# Mutating a minibinder against ribosomal protein bS6

A tyrosine sits on a loop beside a beta sheet, offering a partner both an aromatic ring and a hydroxyl group. It belongs to our target, small ribosomal subunit protein bS6 from Thermodesulfobacteriota.

The target sequence: MELRYYDTFYLLHPDLNDEERQAISEKLQNIVVESGGQVVKIDPWPLKKLAYKVQKQSHGYYVTMEYGAPSDALEEITRNLRLDENVMKFLTTKLSDAFDPALIAESREASSPEETAGEAAAPAESGEGE

The starting binder, 92 residues long: REEIFEIFIEIFEELYDEEEDEEVREMLKEVKDLIKELLRLAERGDIPDREAVIEELKELIRELLRKVRDKEAKIALIDFLMFLMDAEDDHD

All structures and outcomes here are computed, and none has been confirmed by experiment.

That tyrosine is Y52, and the binder meets it with I4, F8 and F83. Binder helix 4 lies across the sheet, covering target F9, Y62 and L91, with a salt bridge at each end: K71 to target D43, and D86 to target K89.

Each design mutates the incumbent, the best binder so far, and its mutations carry forward only if it does better.

## L65M + R66E + D79I + M82I

How do these mutations alter the interaction? They leave it about the same in the prediction. D79I trades a hydrogen bond to target Y62 for added packing on target F9 and Y52, while I82 keeps methionine's partners. The binder shifts, pairing its E72 with target K48, so gains may offset losses.

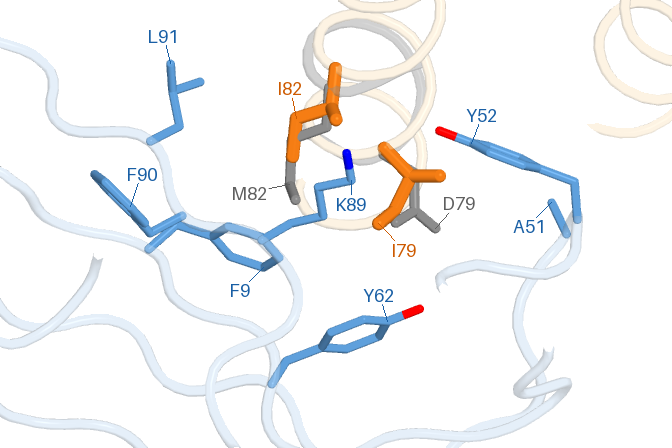
M82I and D79I near target F9, Y52 and Y62, with old side chains gray, new ones orange and target residues blue. Throughout, dashed lines are the polar contacts of just the one model drawn; some don't hold up in repeat predictions, and the text doesn't count them.

## F8Y + L81P + D86G + D90N

True or false: this variant binds less tightly than the incumbent? True, by prediction, and no reliable pose emerges. Proline and glycine both tend to destabilize helices, and here they replace residues that met target L91 and K89. Damage to helix 4 is a plausible cause.

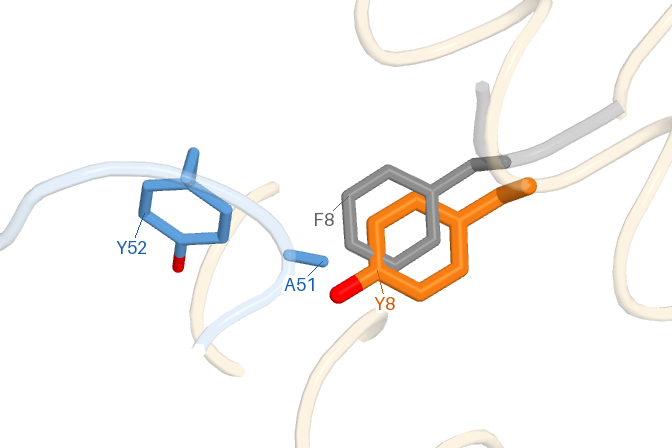
F8Y with target A51 and Y52.

## R62L + E72V + D79E

What is the effect of this trio? Favourable: predicted binding improves, giving a new incumbent. In a shifted pose, E79 hydrogen-bonds to the backbone of target A51, whereas aspartate bonded to target Y62. Glutamate's extra carbon probably helps it reach the loop. L62 also gains packing on target T93, so the credit may be shared.

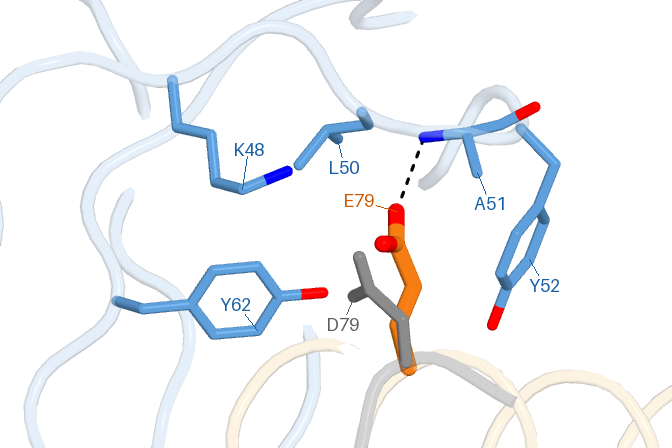
D79E beside target A51, Y52 and Y62.

## L65R + E79L

How does this pair change the interaction? It is greatly diminished in the model. R65 gains a salt bridge to target D7, but L79 leaves the loop for target F9 and Y62. Leucine's side chain cannot hydrogen-bond to target A51, which may be the costlier change.

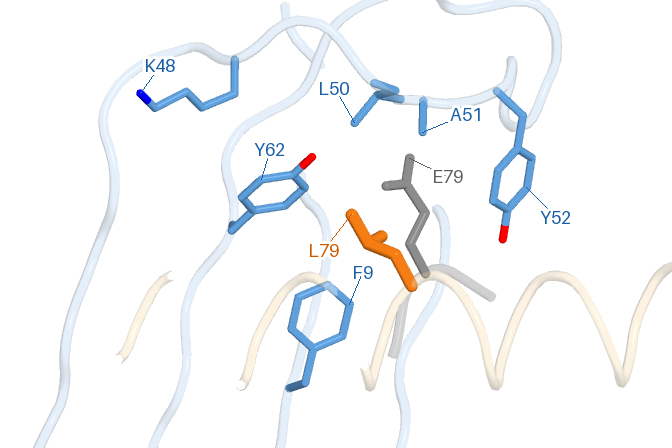
E79L among target F9, A51, Y52 and Y62.

## L65G + I75E + M82V + D86E

Is this design a weaker binder than the incumbent? Yes, it is predicted to be far weaker, and its placement is uncertain. I75E puts a charge where isoleucine lay against target W45, K48 and Y62, while M82V shortens a side chain that reached target K89, F90 and L91. Either could undermine the nonpolar packing.

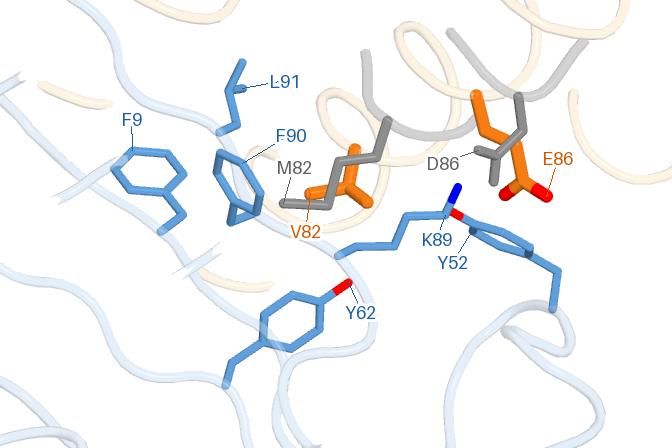
M82V and D86E near target K89, F90 and L91.

## L62F + M82F

What do two phenylalanines do to binding? They improve it in the prediction, and both carry forward. F62 extends leucine's contact with target T93 to L91. F82 keeps target K89, F90 and L91 and adds Y62. Broad rings seem to suit this face of the sheet, although binder F8 loses touch with target Y52.

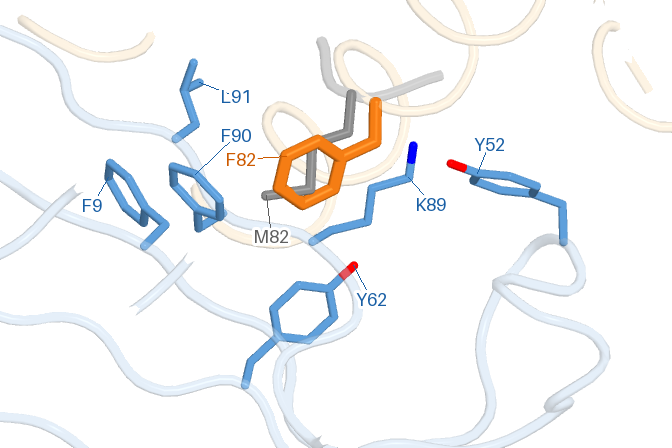
M82F against target Y62, K89, F90 and L91.

## D70N + I78V

How do these substitutions alter the interaction? The modelled interaction is enhanced, and this becomes the incumbent. V78 holds target F9 and adds L91, while N70 makes no lasting contact. Nearby, E79 gains target Y62 and F82 gains target Y52, suggesting that the smaller valine lets the helix settle more snugly.

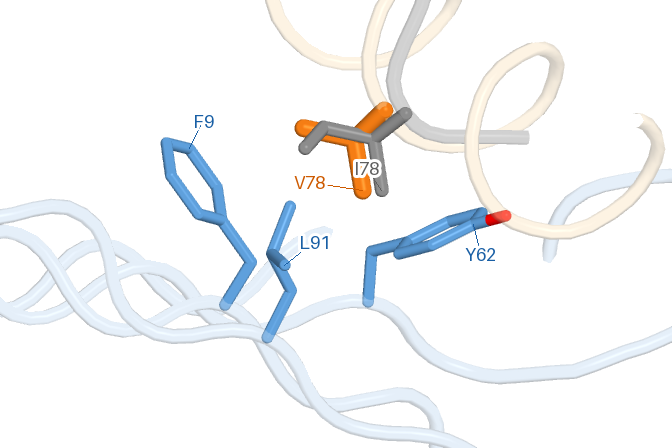
I78V beside target F9, Y62 and L91.

## K71V + I75M + D86M

True or false: these mutations loosen binding? True, predicted binding is much weaker. V71 and M86 still touch the target, but the salt bridges to its D43 and K89 are gone, and M75 swaps target K48 for T64. Nonpolar contact appears a poor replacement for the two charge pairs.

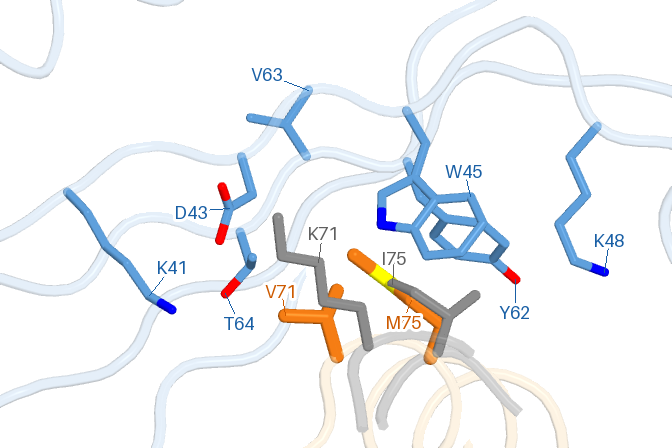
I75M and K71V near target D43, W45, Y62 and T64.

## I4E + R66I + L81I

What effect does this set have? A neutral one: computed binding hardly moves. E4 rests against target Y52 as isoleucine did. Binder positions 66 and 81 only graze the target before and after, so there was probably little to lose.

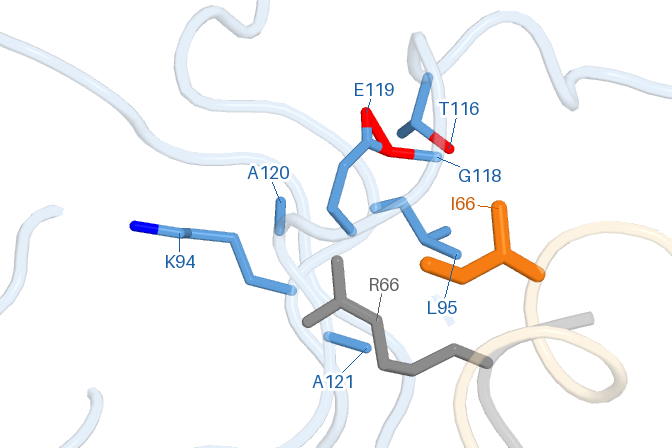
R66I near target K94 and L95.

## R66M + I75W

How does the interaction respond to this pair? It is predicted to diminish. W75 adds contacts with target F9 and Y10 and a hydrogen bond to T64, and M66 settles on target L95. However, E79 loses its salt bridge to target K48, and K71 its packing on target D43. The bulky ring may disturb its neighbours.

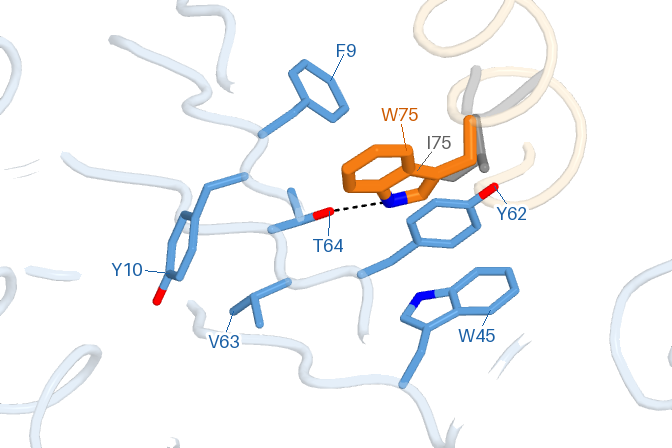
I75W near target F9, W45, Y62 and T64, with the old binder laid onto the new pose.

## F62L + E79L

Do these two leucines bind less tightly than the incumbent's residues? Yes, far less in the model. L79 retains glutamate's packing but loses the salt bridge to target K48 and the hydrogen bond to target A51. L62 also lets go of target T93. E79L now features in two large drops, pointing to the carboxylate's value, though neither design isolates it.

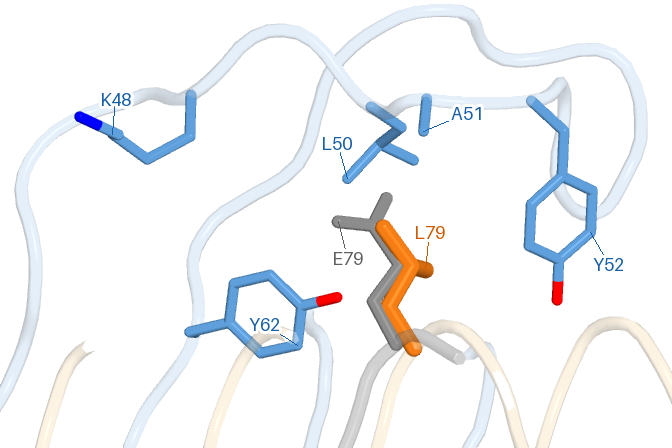
E79L beside target K48, A51 and Y52.

## K71I + F82Y + M85V

What does this combination do to binding? It is strongly unfavourable in the prediction. I71 touches target W45 and T64 but cannot pair with D43, and Y82 loses phenylalanine's contact with target Y62. Either loss could matter, whereas binder position 85 has no stable contact before or after.

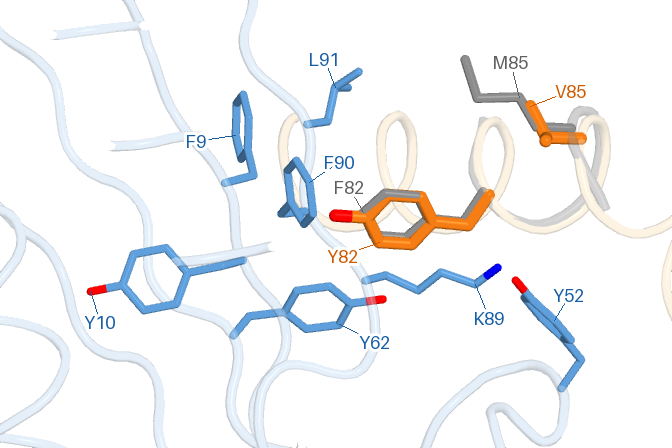
F82Y and M85V near target Y52, Y62, K89 and L91.

## E10R + E14F + K71R + L81M

How do these four mutations alter the interaction? They enhance it in the model, making a new incumbent. R71 preserves the salt bridge to target D43 and the packing on W45. M81 rests on target L91, which leucine only brushed, perhaps because methionine is longer and more flexible. Binder L65 also gains target T93. R10 and F14 stay off the interface, though indirect effects are possible.

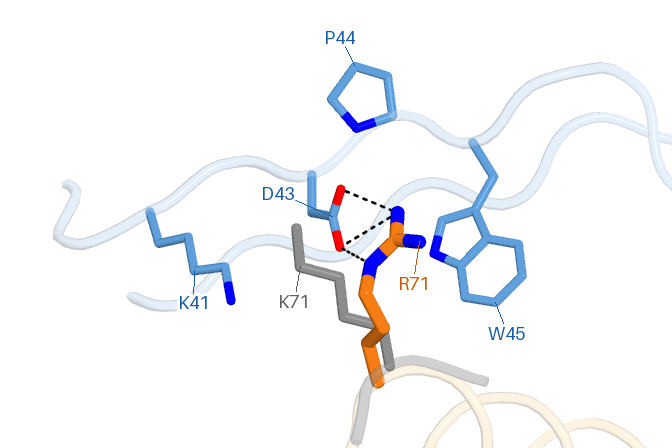
K71R beside target D43 and W45.

## I4R + D86L

True or false: this variant binds less tightly? True, and by a wide predicted margin. Both new residues lie against target Y52, but L86 forfeits aspartate's hydrogen bond to that tyrosine and its salt bridge to target K89. Those lost polar links are the likelier cause, although R4 may contribute.

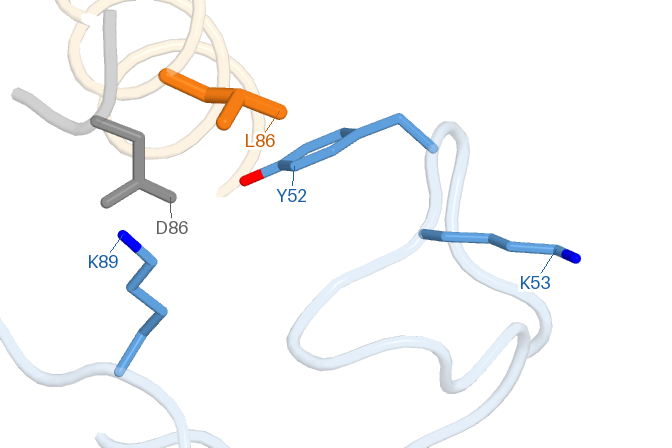
D86L beside target Y52 and K89.

## E6R + K32V + I35T + E55S

What is the effect of these changes? Neutral: predicted binding is essentially unaltered. None of the four positions engages the target, and a new hydrogen bond from binder E79 to target Y62 brings no evident benefit.

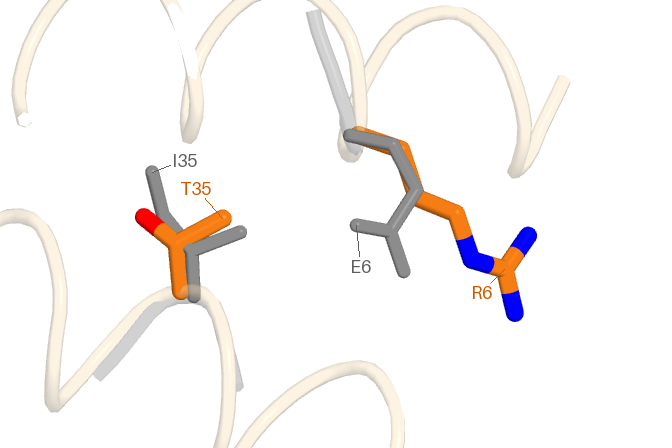
E6R and I35T, with no target residue close enough to draw.

## E6R + L15H

How does this pair affect the interaction? It leaves the computed interaction much as it was. Neither position holds a steady target contact, and binder E79 again bonds to target Y62 without an apparent gain.

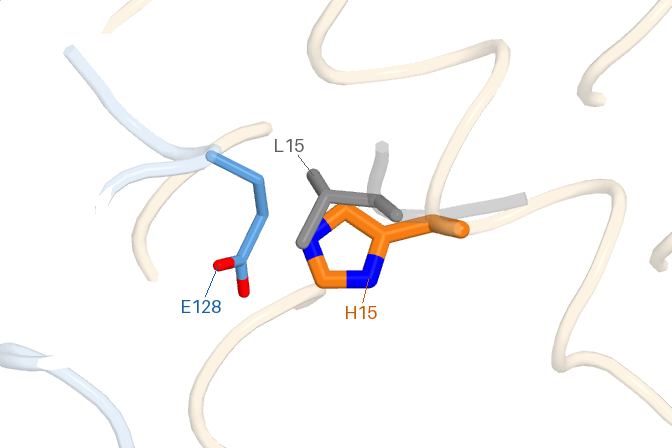
L15H with target E128.

## E30R + E51L + V72H + D86E

Is this design a looser binder than the incumbent? No, binding is expected to be roughly equal. E86 keeps the salt bridge to target K89 and exchanges the hydrogen bond to Y52 for packing, suggesting that charge matters most here. H72 leans more firmly on target W45, while target Y52 loses binder F82 and regains binder F8. R30 and L51 lie outside the interface.

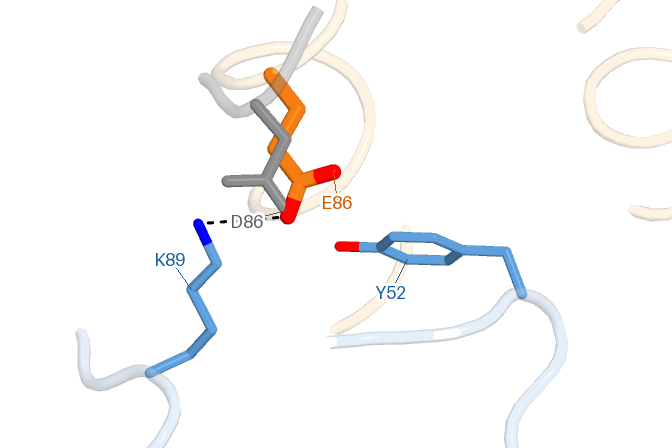
D86E beside target Y52 and K89.

## I9V + E43Q

What do these mutations do to binding? Very little, according to the prediction. Both are conservative changes at binder positions with no lasting target contact.

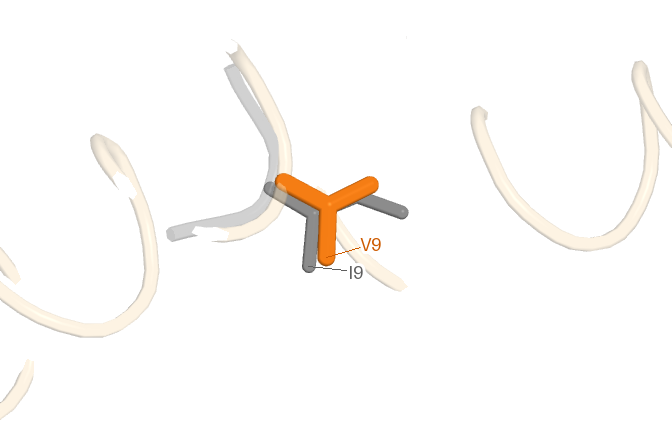
I9V, with no target residue near enough to show.

## I4M + F8M + F62W + K74E

How does this set alter the interaction? The predicted interaction is sharply diminished. Binder K74 formed salt bridges with target D7 and E66. Glutamate breaks both and puts a negative charge near that same D7, making it the leading suspect. M8 also loses target A51, which M4 picks up, while W62 keeps phenylalanine's partners.

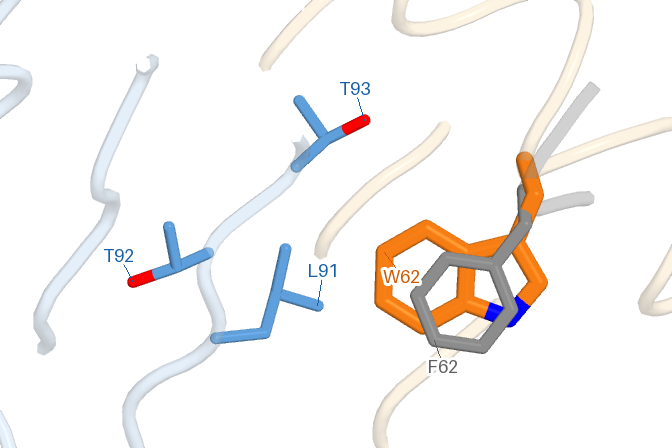
F62W against target L91, T92 and T93.

## What bS6 wants from a binder

The best design comes from the E10R + E14F + K71R + L81M step. It also carries R62F + D70N + E72V + I78V + D79E + M82F, and is predicted to bind far better than the start.

Its sequence: REEIFEIFIRIFEFLYDEEEDEEVREMLKEVKDLIKELLRLAERGDIPDREAVIEELKELIFELLRKVRNRVAKIALVEFMFFLMDAEDDHD

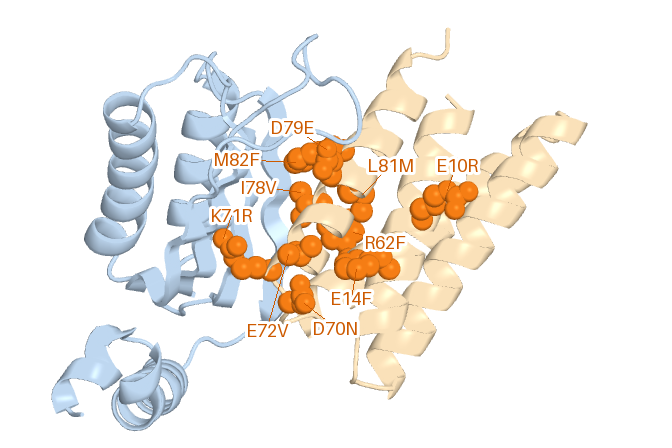
The final complex, with the target pale blue, the binder pale orange and side chains that differ from the start as orange spheres.

The predictions favor a helix that lays well-fitted nonpolar side chains across the sheet: I75 against target W45 and Y62, a small V78 on target F9, M81 on target L91, and an aromatic F82 spanning target Y52, Y62 and L91. From helix 3, F62 covers target L91 and T93, while binder I4 and F83 flank target Y52.

Around that patch, they favor complementary charges. The binder needs lysine or arginine at 71 for target D43, lysine at 74 for target D7 and E66, and an acid at 86 for target K89. Glutamate at 79 reaches both target K48 and the backbone of target A51.

Because mutations came in groups, these preferences are inferences. With that caution, the predictions argue against making those four charged residues nonpolar, reversing the charge at 74, adding bulk or charge at 75, or putting proline or glycine in helix 4.